User: What is the target, and where is the antibody's site?

Model: It is a DUF2188 domain-containing protein, possibly just one domain of it. The modelled site spans several strands and loops, with many charged residues.

User: Here are the sequences.

Target: MSPRKTHHVAPDSQGGWNVKRGGAERVSKHFDTKKDAVDYGRQVSNNQNSELIIHGKDGRIQQSDSHGNDPCPPKDKNK

Starting Fv: VH: EVQLVESGGGLVQPGGSLRLSCAASGYTFSLYHIHWVRQAPGKGLEWIGGITLSSGSTIFSPKFKGRFTISADTSKNTAYLQMNSLRAEDTAVYYCARSFGTEPFRYWGQGTLVTVSS VL: DIQMTQSPSSLSASVGDRVTITCRASSSIRYHFLHWYQQKPGKAPKLLIYSASSLQSGVPSRFSGSRSGTDFTLTISSLQPEDFATYYCQQLNNDGTFGQGTKVEIK

Predicted structure:
């Protein structure tokens, strides 16, 4: 059984942005800006060798970053 | 404990409308997404669409866009599926399920049956 | 839009057999997007495998998942009588597209 290692940057319904570990029920950390949440999320996901999943303001997934650990990654959609 | 309970199913005539409810409990409703999935008798699972509770934004399978709408009332921890212009082929068990981003549907309701028949 | 093509549509196998079910994505997807569910008659689906290969808590270790390119595989190493069910793969990104299902019948 391998533990699930993702981190999400997602909007909060009451404003700001949350960083949440995949599978966790609670938010790890809250930020006022998306930039700060993404900066924190990149740092945590790099440190834990995990994927960072970035949501847009509408809550939809806009970006995922495996940090090179997906054995068969799709092409980057943001050119 | 996380629970999802669908309700509102029943018998309806072709051309009719029906609103299904998905009552959620045991977690912070606004942090997650609710999806609707149906299953016609003897058939496979068919994803209808979902709603992101942090924003109210919805996404639909192209097959269902236009006749079905998804909404939620966060004060009641409830998501809704509004179905209009119902046809016989809409006869199915309708499930709601919780997700977050790419995380799987770990929690499902028990389903509610909708029968569209004269 | 990503299509998930599942094969076979059905199979019959004996208790103790190794069973393999394949789900092919129409284009490359990340493994975090692919999940497997078991559904028994009259019941809601139940999560088995998430993120292609991670075993859900409480699921027996005879179930496993793997990926090779756009092909994802669910394996039951030694089929048990309680494994009679229909199995579905799902791609979950913004959409929640399911494969067509594979019915496993015990011989």
């Amino acid at each position: 059984m391998s533990p699930r290692k993702t981190h999400h940057v997602a909007p909060d319904s009451q404003g700001g942005w949350n960083v949440k570990r995949g599978g966790a029920e609670r938010v790890s950390k809250h930020f006022d800006t998306k930039k700060d949440a993404v900066d924190y999320g990149r740092q945590v996901s790099n440190n834990q060798n995990s994927e960072l999943i970035i949501h847009g303001k509408d809550g939809r997934i806009q970006q995922s970053d495996s940090h090179g650990n997906d054995p068969c990654p799709p092409k980057d959609k943001n050119k | 404990e996380v629970q999802l309970v669908e309700s509102g199913g029943g018998l309806v005539q072709p051309g009719g409308s029906l609103r299904l409810s998905c009552a959620a409990s045991g977690y912070t409703f606004s942090l997650y997404h609710i999806h609707w999935v149906r299953q016609a008798p003897g058939k496979g699972l068919e994803w209808i669409g979902g709603i992101t509770l942090s924003s109210g934004s919805t996404i639909f399978s192209p097959k269902f866009k236009g006749r079905f709408t998804i909404s939620a009332d966060t004060s009641k921890n409830t998501a809704y599926l509004q179905m209009n212009s119902l046809r016989a082929e809409d006869t199915a068990v309708y499930y709601c399920a919780r997700s977050f981003g790419t995380e799987p549907f770990r929690y499902w309701g028990q389903g509610t049956l909708v029968t569209v028949s004269s | 839009d990503i299509q998930m093509t599942q094969s076979p549509s059905s199979l019959s196998a004996s208790v103790g057999d190794r069973v393999t079910i394949t789900c092919r994505a129409s284009s490359s997807i990340r493994y975090h997007f692919l999940h497997w569910y078991q559904q028994k008659p009259g019941k809601a689906p139940k999560l088995l495998i998430y993120s292609a290969s991670s075993l859900q808590s409480g699921v027996p270790s005879r179930f496993s998942g793997s990926r090779s390119g756009t092909d994802f595989t669910l394996t039951i190493s030694s089929l048990q009588p309680e494994d009679f069910a229909t199995y579905y793969c799902q791609q979950l990104n913004n959409d929640g597209t399911f494969g067509q299902g594979t019915k496993v019948e015990i011989k």

Model: All structures and binding outcomes here are computed, not measured. Numbering is sequential along each chain. Antibody residues carry VH or VL; the rest are the target's. Each round is compared with the reference, the best design so far.

User: Would you expect VL R30M+Y31H to help engage the target?

Model: No, predicted engagement is about the same. In CDR-L1, VL Met30 still touches Ser64 and Pro74 but lacks arginine's salt bridges to Glu51 and Asp70 and its hydrogen bond to Ser64. VL His31 keeps Asp70 and adds Arg4. The salt bridges may be dispensable, or the gains may offset them.

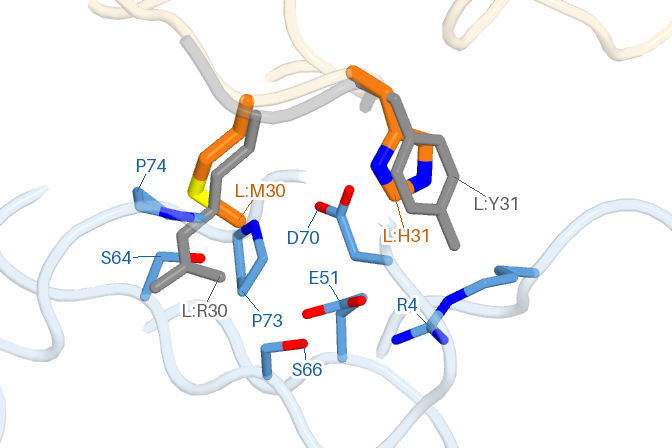
VL R30M+Y31H near Arg4, Glu51, Ser64 and Asp70, with old side chains gray, new ones orange and target residues blue. In every panel, a dashed line is a polar contact in that particular model; a bond that most other predictions lack is treated as absent in the text.

User: If I drop VL R30Q from the panel, do I miss a better binder?

Model: No, it should bind about the same. Glutamine keeps only the Ser64 hydrogen bond, so positive charge appears unnecessary here.

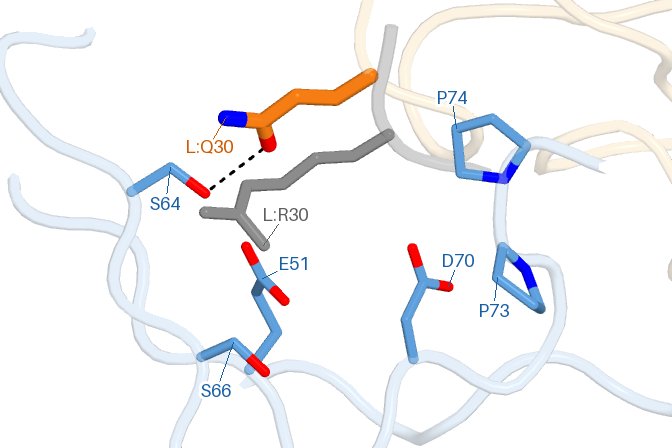
VL R30Q near Glu51, Ser64 and Asp70.

User: Predict which way VL Y31K+N94Y shifts affinity.

Model: Sharply downward, with no reliable pose predicted. In the reference, VL Tyr31 rests against Asp70, while VL Asn94 in CDR-L3 touches Arg60 and hydrogen-bonds to the Ile61 backbone. Tyrosine might not fit there, but either mutation could be responsible.

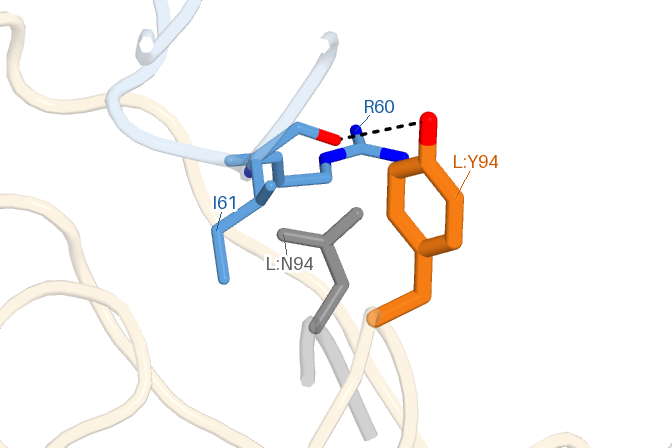
VL N94Y near Arg60 and Ile61.

User: Describe how VL S54F binds compared with the reference.

Model: More tightly, by prediction, so it becomes the reference. VL Ser54 in CDR-L2 has no lasting contact, whereas phenylalanine lies against Pro3, Arg4 and Lys5. The ring probably covers proline and the nonpolar stems of the basic side chains. VH Thr102 also gains contact with Ile61.

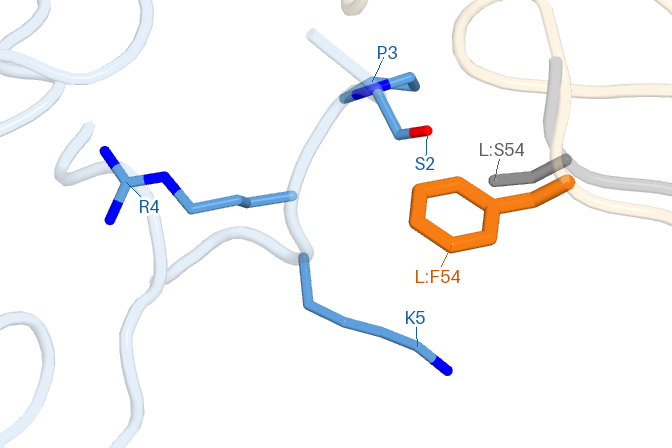
VL S54F near Pro3, Arg4 and Lys5.

User: Does VH L31P improve binding?

Model: No, predicted binding is far worse, and no dependable pose emerges. VH Leu31 in CDR-H1 nestles against Lys20 and Val27. Proline may sacrifice that packing and distort the loop.

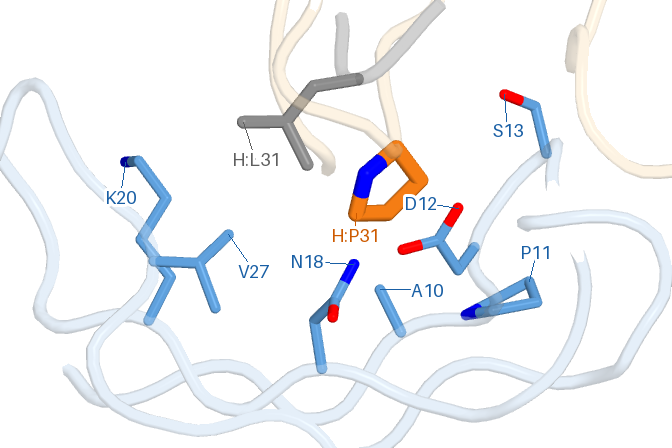
VH L31P near Lys20 and Val27.

User: Does binding survive VH S55D intact?

Model: No, it is predicted to weaken drastically, leaving the pose uncertain. VH Ser55 in CDR-H2 sits against Asp58 and hydrogen-bonds to its backbone. Aspartate cannot donate that bond and probably repels Asp58.

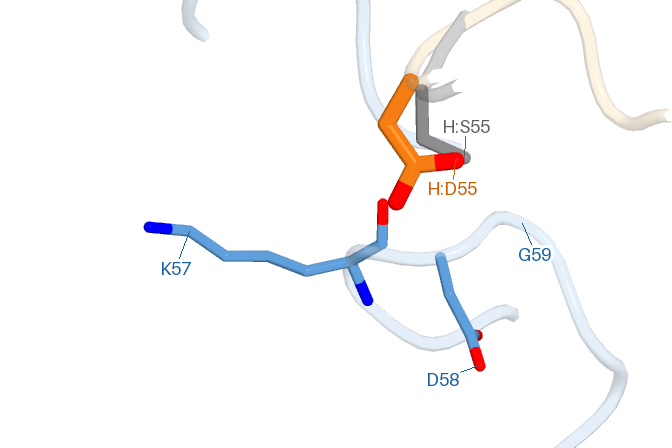
VH S55D near Lys57, Asp58 and Gly59.

User: Would you expect VH S54I + VL R30G to help?

Model: No, it should hinder engagement. VH Ile54 packs against Pro11 and Gly59, which serine only grazes, but VH Thr52 loses Gly59. VL Gly30 gives up arginine's links to Glu51, Ser64 and Asp70. Losing that side chain may be the cost, though the pair leaves this open.

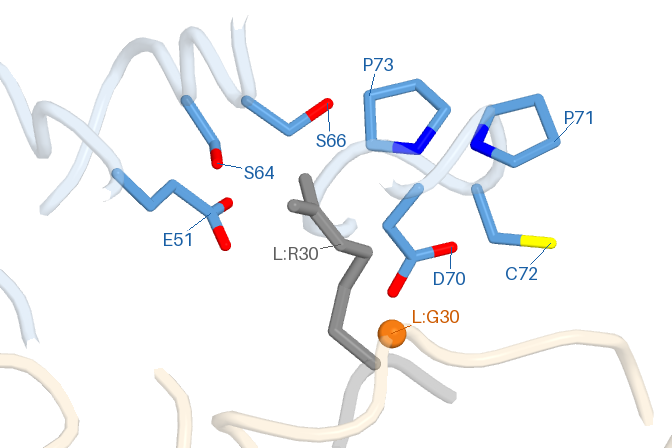
VL R30G near Glu51, Ser64 and Asp70.

User: I'm tempted to drop VH S54V + VL R30Q. Would I miss a better binder?

Model: Yes, it is predicted to bind better, and both mutations enter the reference. VH Val54 turns glancing contacts into packing against Pro11 and Ser13. VL Gln30 loses the Glu51 salt bridge but keeps the Ser64 hydrogen bond and touches Asp70 and Pro74. Neighboring hydrogen bonds also rearrange. The earlier neutral result for VL R30Q points toward valine, but on a different reference.

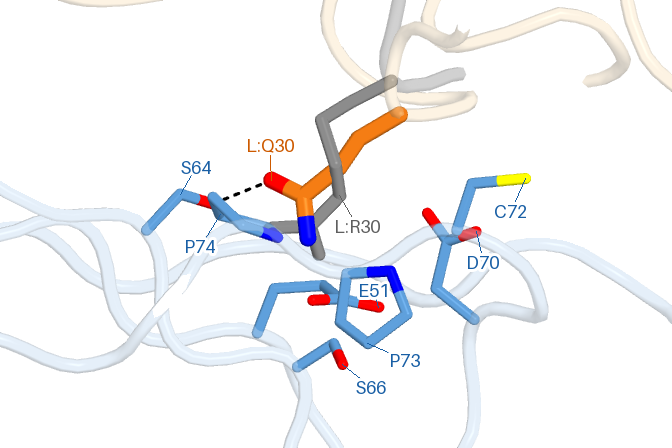
VL R30Q near Ser64, Asp70 and Pro74.

User: Which way does VH S55P + VL I29V move affinity?

Model: Downward; affinity likely drops. VH Pro55 touches Lys57 and Asp58 but loses serine's hydrogen bond to the Asp58 backbone. VL position 29 just brushes Cys72 with either residue, so the lost bond is the likelier cause.

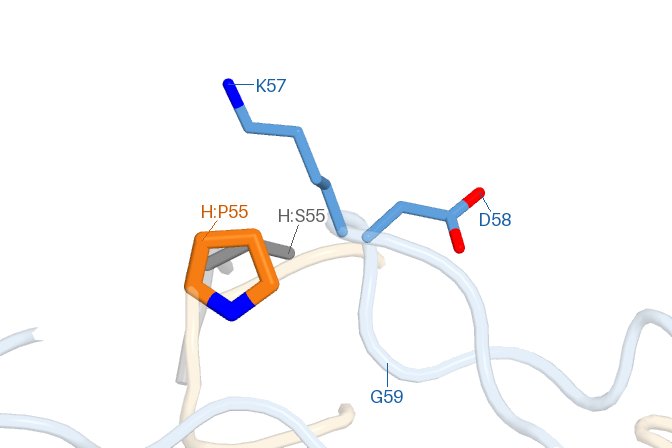
VH S55P near Lys57 and Asp58.

User: How does VH L31G + VL Y31N compare with the reference?

Model: It is expected to bind more weakly. VH Gly31 abandons Lys20 and Val27. VL Asn31 retains Asp70 but loses the tyrosine's current packing against Pro3 and Arg4 and its hydrogen bonds to Arg4 and Glu51. Both shrink the interface, so either could matter.

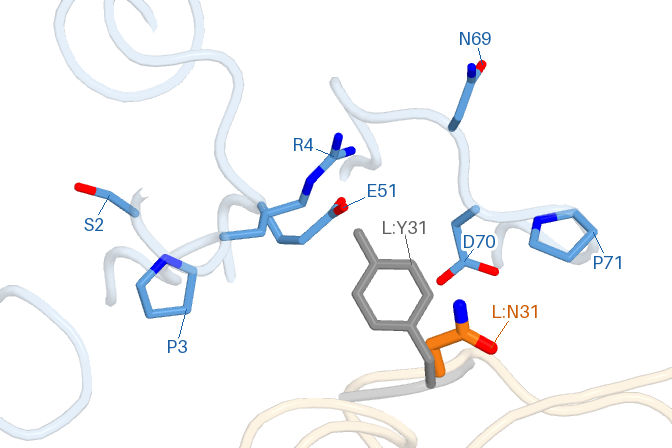
VL Y31N near Pro3, Arg4, Glu51 and Asp70.

User: Does VH L31R improve binding?

Model: No, the prediction is roughly neutral. Arginine keeps Lys20, loses Val27 and hydrogen-bonds to the Glu25 backbone, while VH Tyr32 loses its own bond there. Unlike proline or glycine, its long side chain can apparently stand in for leucine.

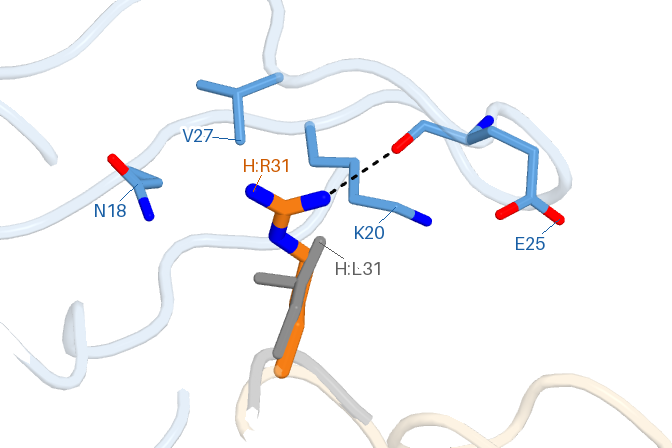
VH L31R near Lys20, Glu25 and Val27.

User: Does binding come through VH I59V+G101S intact?

Model: No, modelled binding weakens. The shorter VH Val59 largely loses contact with Arg60. In CDR-H3, VH Ser101 hydrogen-bonds to His8 and His55, which glycine scarcely reaches, but VH Phe100 loses His55, and CDR-L1 loosens at Asp70. The new bonds seem not to repay these losses, though neither mutation is tested alone.

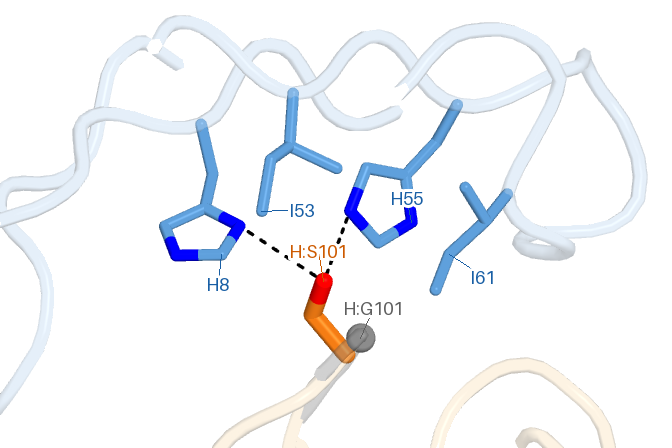
VH G101S near His8 and His55.

User: Would you expect VH S55N+S57I to help?

Model: No, it should hinder engagement severely. VH Asn55 shifts the backbone hydrogen bond from Asp58 to Lys57. VH Ile57 still touches Asp58 but loses serine's hydrogen bond to Arg60. This loop seems to suit small hydroxyl side chains, though the two effects cannot be separated.

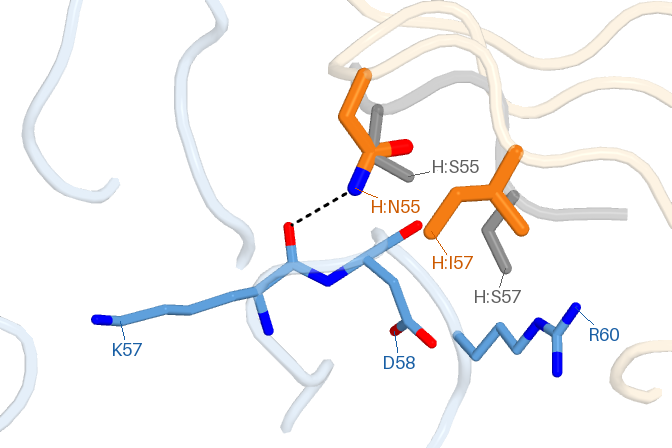
VH S55N+S57I near Lys57, Asp58 and Arg60.

User: Would dropping VH Y32F + VL Y31F mean missing a better binder?

Model: Yes, predicted binding improves, and both join the reference. VH Phe32 keeps Lys20 and trades hydrogen bonds to Glu25 for packing. VL Phe31 loses the bonds to Arg4 and Glu51, keeps Pro3 and Asp70, and reaches Met1 and Ser2. The rings may matter more than the hydroxyls, which are costly to strip of water, but credit belongs to the pair.

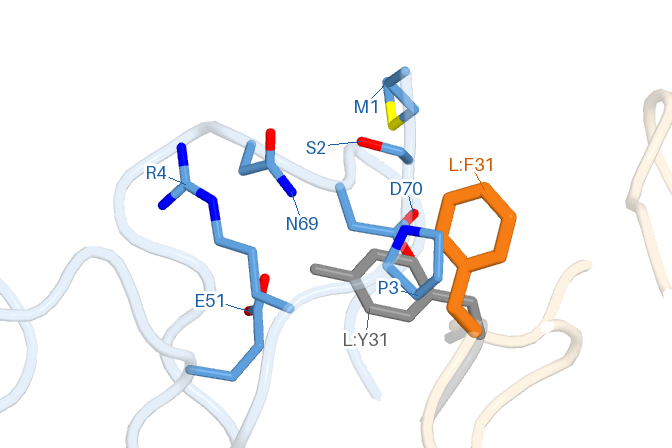
VL Y31F near Met1, Ser2, Pro3 and Asp70.

User: Predict which way VL I29V shifts affinity.

Model: Neither way; affinity is likely unchanged, so the reference stays. Isoleucine has no lasting contact, and valine only skims Cys72. This supports VH S55P as the cause of the earlier paired decline.

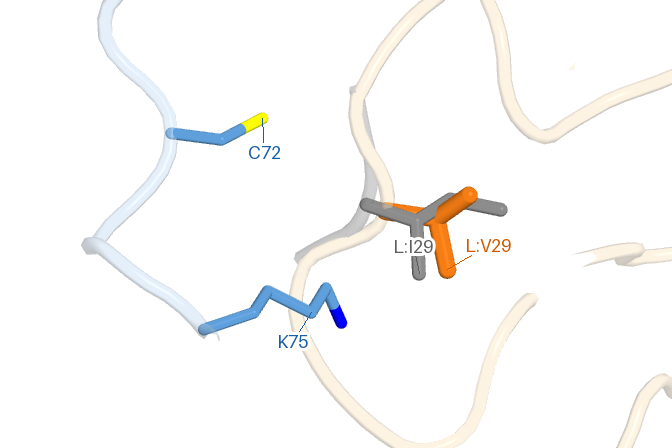
VL I29V near Cys72 and Lys75.

User: Which design is best overall?

Model: The one carrying VH Y32F+S54V and VL R30Q+Y31F+S54F. It is predicted to bind far better than the start, with a confidently modelled interface.

Final Fv: VH: EVQLVESGGGLVQPGGSLRLSCAASGYTFSLFHIHWVRQAPGKGLEWIGGITLVSGSTIFSPKFKGRFTISADTSKNTAYLQMNSLRAEDTAVYYCARSFGTEPFRYWGQGTLVTVSS VL: DIQMTQSPSSLSASVGDRVTITCRASSSIQFHFLHWYQQKPGKAPKLLIYSASFLQSGVPSRFSGSRSGTDFTLTISSLQPEDFATYYCQQLNNDGTFGQGTKVEIK

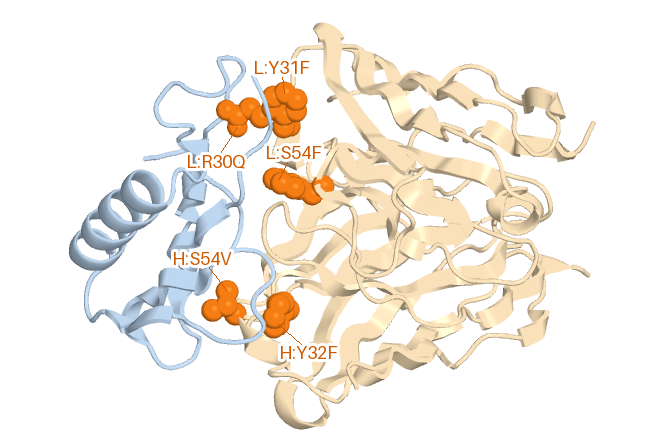
The final complex, with the target pale blue, the binder pale orange and side chains that differ from the start as orange spheres.

User: What does this target want from a binder?

Model: The predictions favor nonpolar packing around a few well-placed polar contacts. The clearest gain is an aromatic ring at VL 54 against Pro3, Arg4 and Lys5. Phenylalanines at VL 31 and VH 32 are favored together, as are VH Val54 by Pro11 and VL Gln30 by Ser64. VL 30 needs no charge, and VH 31 accepts leucine or arginine against Lys20.

Keep VH Ser55 bonded to the Asp58 backbone, since every design replacing it fares worse. VH Phe100 against His8, Ala10, Lys20 and His55, and VH Arg98 paired with Glu25, also carry the modelled interface, though neither is varied.

Avoid proline at VH 31 and aspartate at VH 55. On evidence from pairs only, be wary of glycine at VH 31 or VL 30, lysine or asparagine at VL 31, and replacing VH Ser57, VH Ile59, VH Gly101 or VL Asn94.